The target was a putative quinol monooxygenase from Pseudomonas putida: MHTPATSTVEVTLCTGQCARILPHLHAIAQHARSVSGCIDCTVLQSSADPDVWVISSRWRSESALLHYFEHAPESVFSQLLDSGAIGSLSFTRFVPVEPPSPLQTLPQRCHP

The starting binder was a nanobody (VHH): EVQLVESGGGLVQAGGSLRLSCVASGITLKGNLLAWYRQPPGNERDWVATIYRSRTLYADSVKGRFTVSRDNAKNTLYLQMNSLEPEDTATYYCWDMRSNIWGQGTLVTVSS

The predicted pose of the binder on its target:
């Protein structure tokens, strides 16, 4: 039984760099999708700040995720990492949350 | 058991230097993606620096002043902080991708 894993990488670009960097973000996502154990990899832009981007990847297992980050060729990331366009970089890992029991579903959400 | 223990924080005058250490046990740091973050008093945790294989990356606010490095023989991640400013006052945390855990942090206070 495998536990899927999710990773997000939040990249805040320096002002005016989006058009130049976007193809490199998509190339990273395309490479991740080609790797065994990757379920999906998506490039997202913040609706509030056009310089904030997220690469979200989902993996069949935690070990597949870790193996990818430890062994992917440096050429995959070099255009982004050597670009000088990164103002901020943040990594986050997530685990799935099991759905609630079908007998006990009372969905109430905080509405800020 | 996996542990990350930060140390080397303290009170330092503006313009001074500190070297932070993060000692890992229970896992090896070699080949891992490792990062330093900091949390200023009353604020969110911010990214400071990342070391990934042969590459180092820095937040704009610390570029040229801070240096991240790794000693694989000692299983230790370092942050050399030079030309410290009062804005660098924060609790500093190390994080590593493999374990996805944080240490308790080490407090750095920079006085004018």
């Amino acid at each position: 039984m495998h536990t899927p894993a999710t990773s997000t990488v939040e990249v805040t670009l320096c002002t005016g760099q989006c058009a130049r960097i976007l193809p490199h973000l998509h190339a990273i996502a395309q490479h991740a999708r080609s790797v065994s154990g990757c379920i999906d990899c998506t490039v997202l832009q913040s609706s509030a700040d056009p310089d904030v981007w997220v690469i979200s990847s989902r993996w069949r297992s935690e070990s597949a995720l870790l193996h990818y980050f430890e062994h992917a060729p440096e050429s995959v990331f070099s255009q982004l990492l050597d670009s000088g366009a990164i103002g901020s970089l943040s990594f986050t890992r997530f685990v799935p949350v099991e759905p609630p029991s079908p007998l006990q579903t009372l969905p109430q959400r905080c509405h800020p | 058991e996996v542990q990350l223990v930060e140390s080397g924080g303290g009170l330092v005058q503006a313009g001074g230097s500190l070297r932070l250490s993060c000692v890992a046990s229970g896992i090896t740091l070699k080949g891992n993606l490792l990062a330093w973050y900091r949390q200023p008093p009353g604020n969110e945790r911010d990214w400071v620096a990342t070391i990934y294989r042969s590459r180092t990356l820095y937040a704009d606010s610390v570029k040229g002043r801070f240096t991240v490095s790794r000693d694989n023989a000692k299983n230790t991640l370092y942050l050399q902080m030079n030309s410290l400013e009062p804005e660098d006052t924060a609790t500093y945390y190390c994080w590593d991708m493999r374990s996805n855990i944080w240490g308790q942090g080490t407090l750095v206070t920079v006085s004018s």

The site combined a helical stretch of the target, from about L65 to D82, with a strand carrying L89, F91 and R93. It offered hydrophobic side chains, including F69, F77 and L81, alongside the acidic E70, E74 and D82. The nanobody's CDR2 lay against the helical part, CDR1 touched target F91, CDR3 reached from the strand to target F69 and E70, and framework W47 rested on target S88 and L89. Numbering runs sequentially along each chain, without an antibody scheme.

All structures and effects on binding here are a prediction model's presumably reasonable guesses, not measurements. Each round made one mutation in the best design so far, called the reference.

## Round 1: M97D

Binder M97, in CDR3, lay against target F69, F91 and R93, with a backbone hydrogen bond to R93. Relative to the reference, M97D was predicted to make the nanobody a far poorer binder. No reliable pose emerged. Despite the nearby arginine, a short, charged side chain probably suited this aromatic surface badly. M97 stayed.

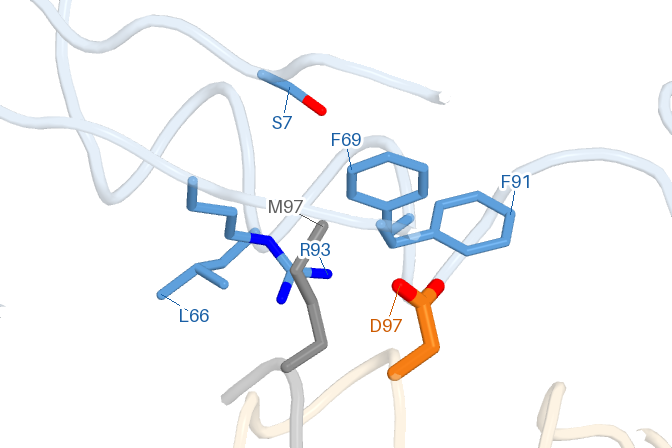
M97D near target F69, F91 and R93, with the old side chain gray, the new one orange and target residues blue. These views use one predicted model apiece and draw its polar contacts as dashes; the text goes by what most predictions agree on, which may be fewer bonds.

## Round 2: Y52S

Binder Y52, in CDR2, hydrogen-bonded to the backbone of target F69 and contacted F77 and L81. Once Y52S was made, the modelled grip was much looser than the reference's, and the binder found no convincing placement. Serine kept a hydroxyl but presumably lacked the tyrosine's reach and packing surface. The mutation was dropped.

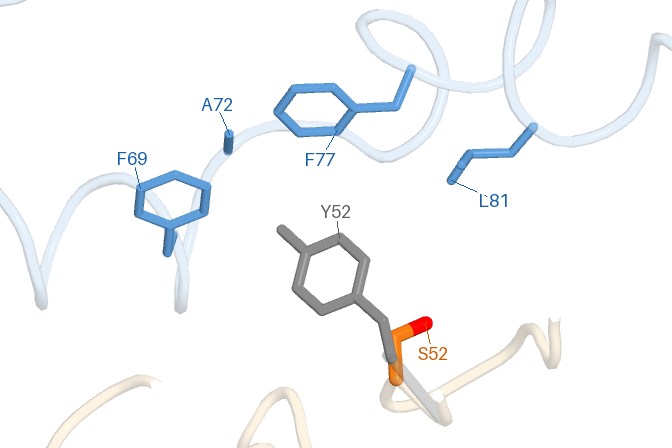
Y52S, overlaid on the earlier pose, with target F69, F77 and L81.

## Round 3: R53V

Binder R53, in CDR2, hydrogen-bonded to the backbone of target F69, E70 and A72 and leaned on E74. For the R53V variant, the predicted strength of binding shrank sharply. The complex could not be modelled with confidence. Arginine can donate hydrogen bonds to the carbonyls exposed at a helix end, which valine's side chain cannot do. R53 was kept.

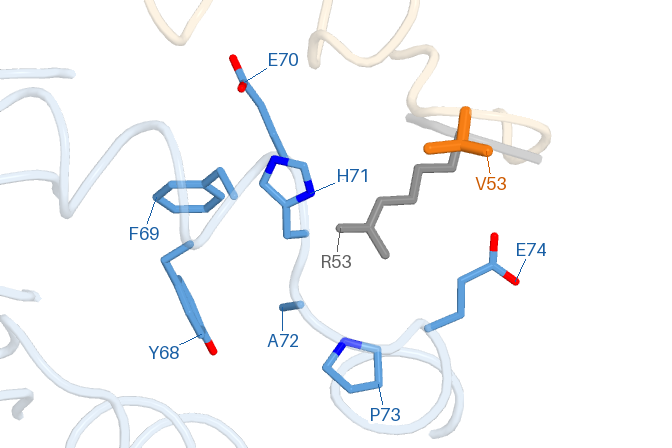
R53V, overlaid on the earlier pose, with target F69, E70, A72 and E74.

## Round 4: S99R

Binder S99, in CDR3, only grazed target R93. Compared with the reference, S99R gave a much poorer predicted binder, with no dependable pose. So slight a contact explained little, but placing a large positive side chain beside the target's arginine may have caused repulsion. S99 remained.

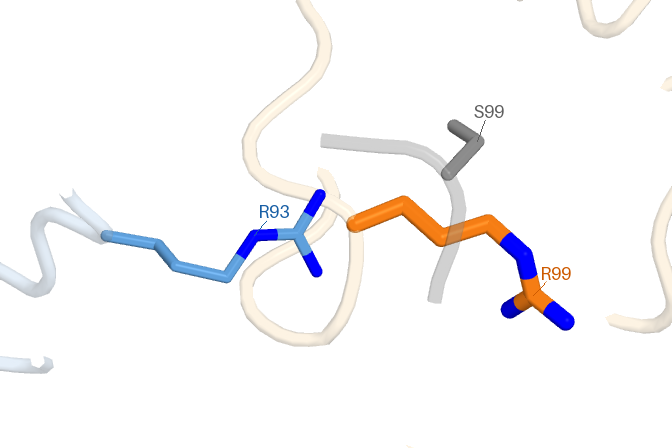
S99R beside target R93.

## Round 5: M97W

Binder M97 still met target F69, F91 and R93. With M97W, the binder was expected to hold the target more loosely than the reference did. Tryptophan retained those contacts and the backbone hydrogen bond, and added target L65 and L66. Binder L33 gained target F69, while binder Y52 lost target F77. The bulky indole may have displaced its neighbours, so the extra contacts brought no benefit. It was not adopted.

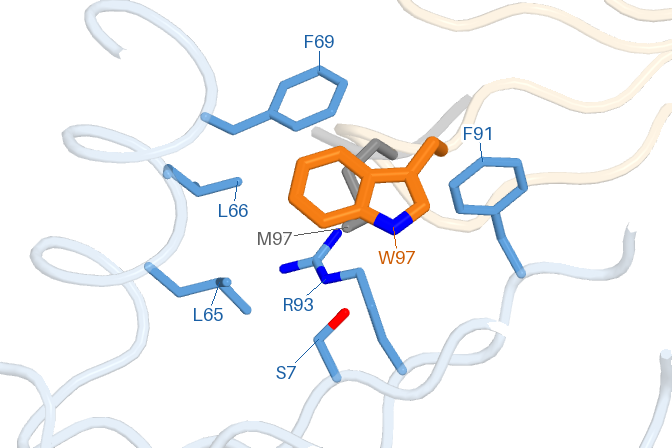
M97W among target L65, L66, F69, F91 and R93.

## Round 6: L57H

Binder L57, in CDR2, packed against target L81. For the L57H variant, computed binding strength fell steeply, and no trustworthy pose was found. A rigid, polar ring was probably a poor substitute in this leucine-to-leucine contact. L57 stayed.

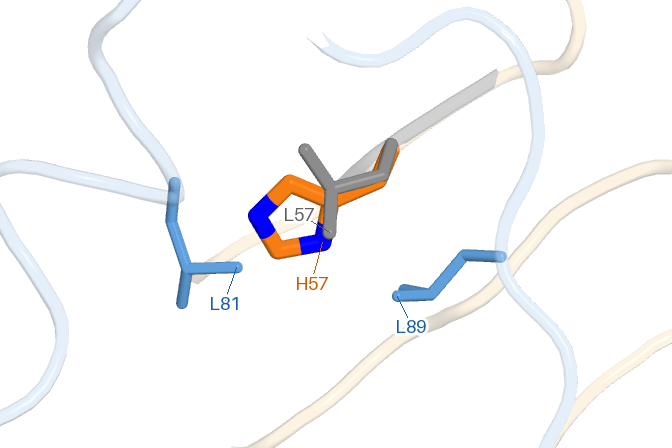
L57H, overlaid on the earlier pose, with target L81 and L89.

## Round 7: N100D

Binder N100, in CDR3, rested against target R93. Relative to the reference, N100D made the nanobody a better predicted binder. Aspartate kept the same contact. No salt bridge appeared, but a negative charge near the arginine plausibly helped, with almost no change in shape. This variant became the reference.

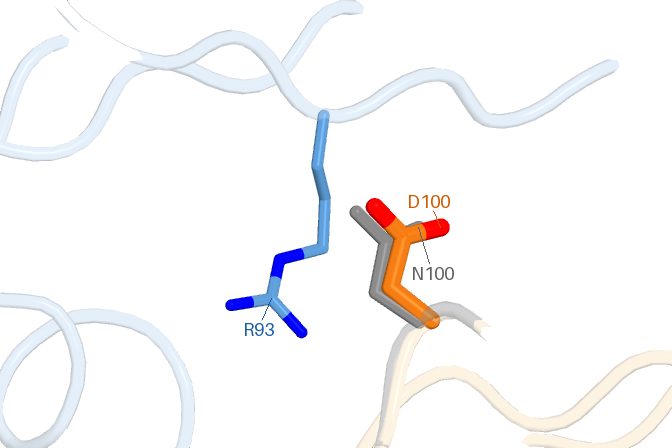
N100D beside target R93.

## Round 8: R53L

In the new reference, binder R53 bonded to the backbone of target F69, E70 and A72 and touched H71 and E74. Once R53L was made, the predicted grip became far looser, and the binder had no well-defined position. Leucine was longer than valine but equally nonpolar, suggesting that hydrocarbon could not replace the hydrogen bonds. The mutation was discarded.

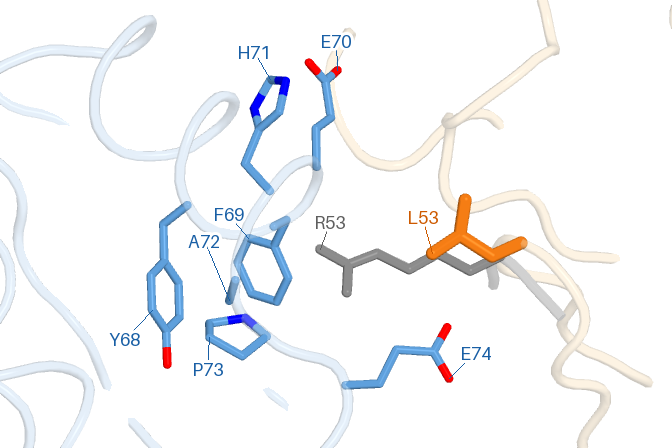
R53L, overlaid on the earlier pose, with target F69 through E74.

## Round 9: R98M

Binder R98, in CDR3, formed a salt bridge with target E70 and a backbone hydrogen bond to target R93. For the R98M variant, the expected strength of binding shrank greatly. Methionine lay against target L66 and E70 but made neither polar interaction, and binder Y52 lost target F77. The missing charge pair was a likely cause. R98 was retained.

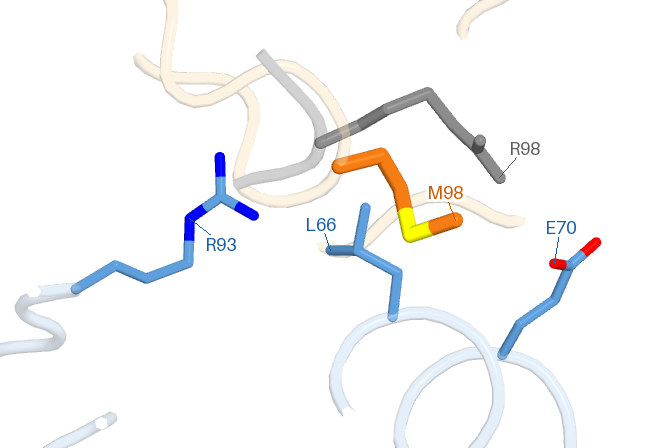
R98M with target L66, E70 and R93.

## Round 10: M97F

Binder M97 now touched target F69 and R93, with its backbone still bonded to R93. M97F made the nanobody a better binder than the reference in the prediction. Phenylalanine preserved these interactions and also reached target L65, L66 and F91. Binder W47 picked up target G87, and binder R98 picked up target L66.

Tryptophan had touched the same residues as phenylalanine, so the difference probably lay in fit, with the smaller ring filling the space without crowding it. F97 joined D100 in the reference.

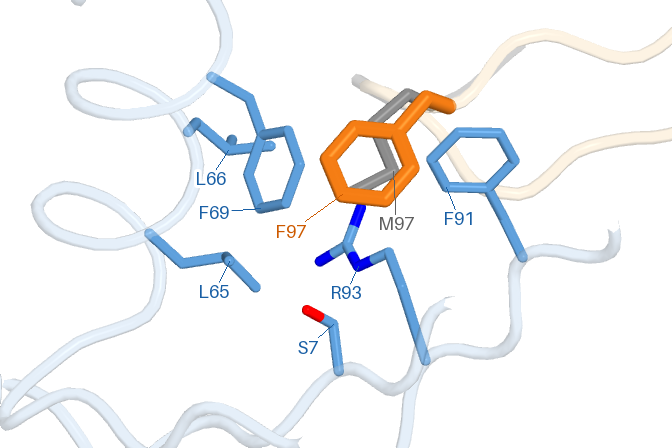
M97F among target L65, L66, F69, F91 and R93.

## Round 11: D100T

Binder D100 sat against target R93. Once D100T was made, the binder was predicted to grip much more loosely than the reference. Threonine still touched R93, so the contacts did not explain the drop. Losing the charge, and perhaps adding a branch close to the loop's backbone, may have been responsible. D100 stayed.

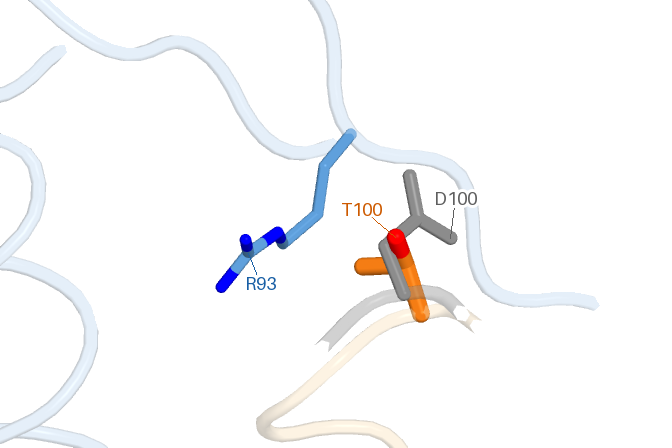
D100T beside target R93.

## Round 12: D100Q

The same binder aspartate, next to target R93, was replaced again. For the D100Q variant, modelled binding strength declined, though less than with threonine. Glutamine also maintained the contact. Asparagine, threonine and glutamine had all fallen short of aspartate, consistent with a preference for negative charge. The reference was unchanged.

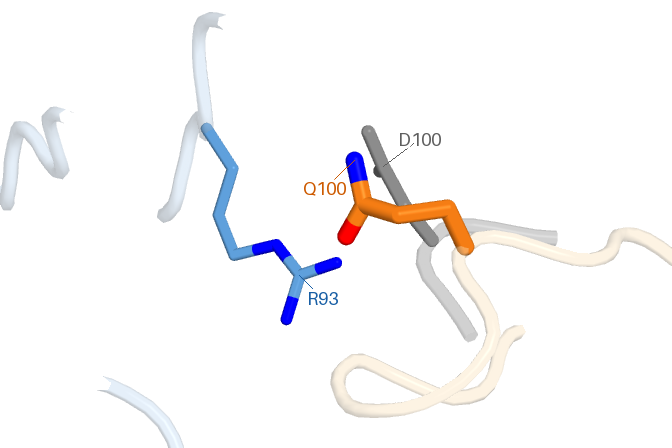
D100Q beside target R93.

## Round 13: T50I

Binder T50, in CDR2, only brushed target L89. Relative to the reference, T50I gave a roughly equivalent predicted binder. Isoleucine packed against target L89 and F91. Binder N32 gained a hydrogen bond to the backbone of target E70, while binder R55 lost its contact with target L81. These changes may have cancelled out or simply mattered little. T50 was kept.

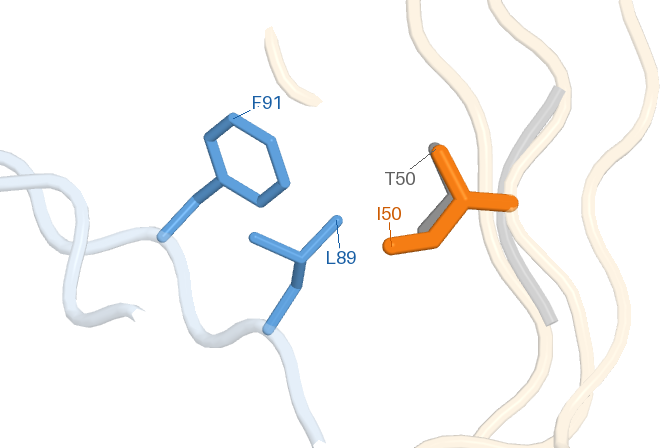
T50I with target L89 and F91.

## Round 14: R53S

Binder R53 still bonded to the backbone of target F69, E70 and A72 and touched H71 and E74. With R53S, the computed grip was looser than the reference's. Serine made a hydrogen bond to target E74 in place of the backbone bonds, and binder W47 lost target G87. That polar contact may explain why the penalty was milder than for valine or leucine, although those were tested in earlier references. Arginine remained.

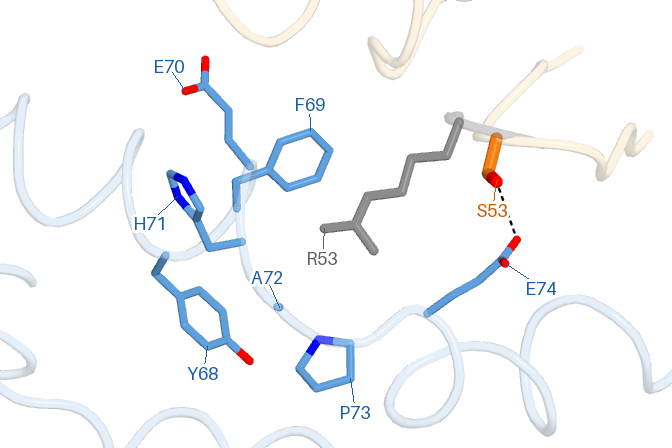
R53S with target F69 through E74.

## Round 15: T50A

Binder T50 had only its marginal contact with target L89. For the T50A variant, the predicted strength of binding persisted at about the reference level. Alanine made no consistent contact, but other binder residues adjusted. L33 reached target F69, Y37 hydrogen-bonded to the backbone of target F91, and D60 formed a backbone-to-backbone bond with target G87. Meanwhile, W47 lost target G87, S54 its bond to target E74, and F97 its contact with target F91.

With both larger and smaller side chains tolerated, position 50 seemed to contribute little. T50 stayed.

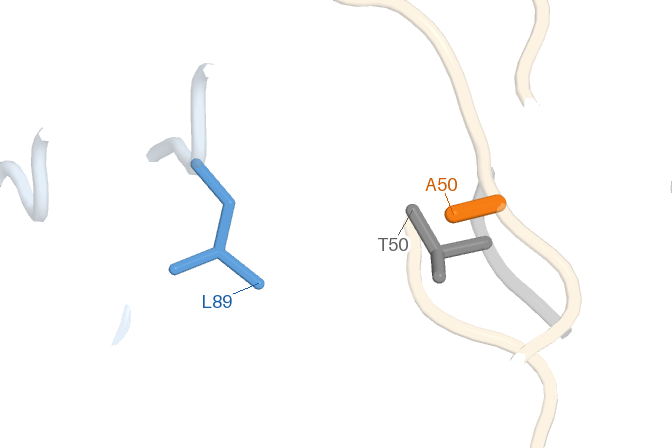
T50A near target L89.

## Round 16: L33Q

Binder L33, in CDR1, lay against target F91. Compared with the reference, L33Q was predicted to make a far poorer binder. Glutamine still touched F91, and the contact with target G87 passed from binder W47 to binder D60. The likely cost was a polar amide held against an aromatic surface without a hydrogen-bond partner. The mutation was set aside.

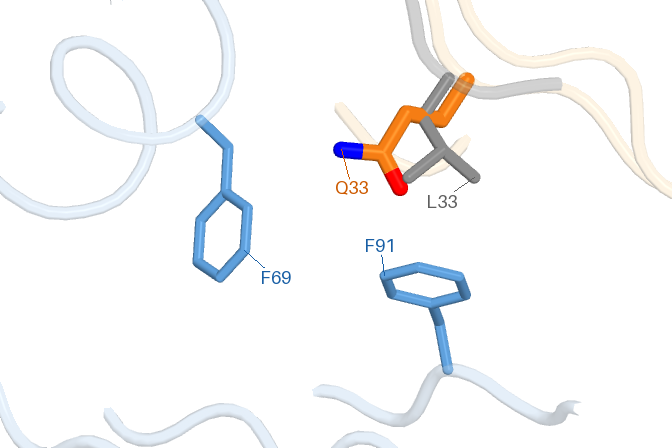
L33Q with target F69 and F91.

## Round 17: L33W

Binder L33, with its contact to target F91, was changed again. Once L33W was made, the binder was expected to grip more tightly than the reference. Tryptophan spanned target F69, F77, L81 and F91 and hydrogen-bonded to the backbone of F69, a bond that binder R53 gave up. Binder L57 also gained target I86. The indole apparently filled space that leucine had left open while finding a partner for its NH. W33 was carried forward.

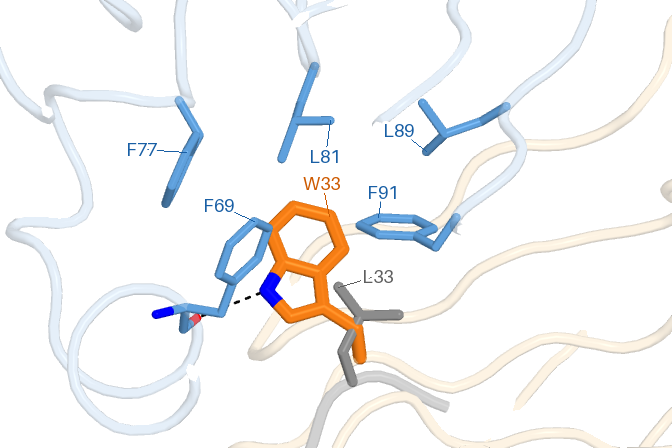
L33W among target F69, F77, L81, L89 and F91.

## Round 18: L57F

Binder L57 now contacted target L81 and I86. For the L57F variant, predicted binding strength dropped sharply. Phenylalanine kept only L81, binder T50 lost target L89, and binder R55 lost its packing against target S78 and L81. Together with the histidine result, this suggested that a flat ring fitted poorly here, whatever its polarity. L57 was retained.

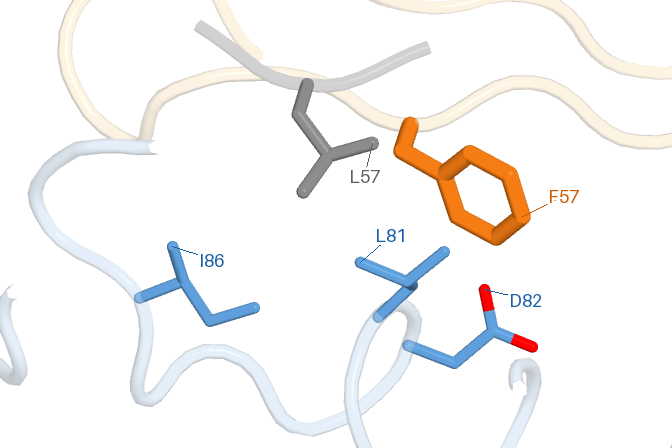
L57F with target L81, D82 and I86.

## The resulting design

The best design combined L33W, M97F and N100D. It had a confidently modelled interface and was predicted to bind far better than the starting nanobody.

Its sequence was: EVQLVESGGGLVQAGGSLRLSCVASGITLKGNWLAWYRQPPGNERDWVATIYRSRTLYADSVKGRFTVSRDNAKNTLYLQMNSLEPEDTATYYCWDFRSDIWGQGTLVTVSS

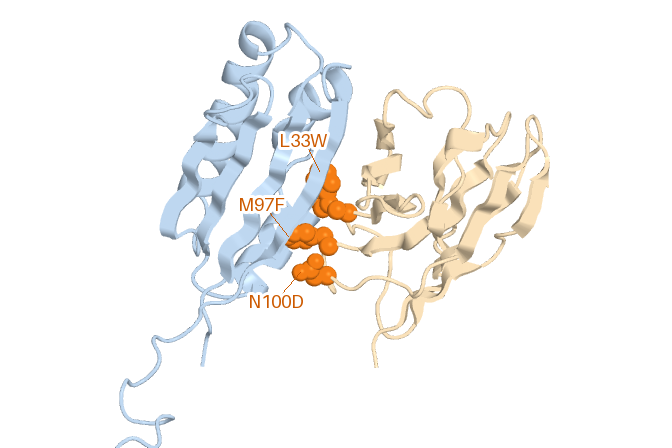
The final complex, with the target pale blue, the binder pale orange and the side chains that differ from the start as orange spheres.

## What the target wanted

The predictions favored well-fitted aromatic side chains over the hydrophobic surface around target F69 and F91. On the binder, that meant tryptophan at 33 and phenylalanine at 97, with tyrosine at 52 bonding to the backbone of target F69. Leucine at 57 suited target L81 and I86. Binder W47 and W95 supported the strand side, though neither was tested.

Around this core, the predictions favored complementary polar groups: binder R53 for the backbone of target E70 and A72, binder R98 for the E70 carboxylate, and binder D100 near target R93. Binder R55 paired with target E74 and D82 but was never varied. Position 50 accepted alanine, threonine or isoleucine.

The substitutions to avoid, by these predictions, were glutamine at 33, serine at 52, rings at 57, aspartate or an oversized ring at 97, and arginine at 99. Replacing the charged residues at 53, 98 or 100 with neutral ones was also disfavored. Extra contacts appeared to help only when the side chain's size and chemistry matched the space it entered.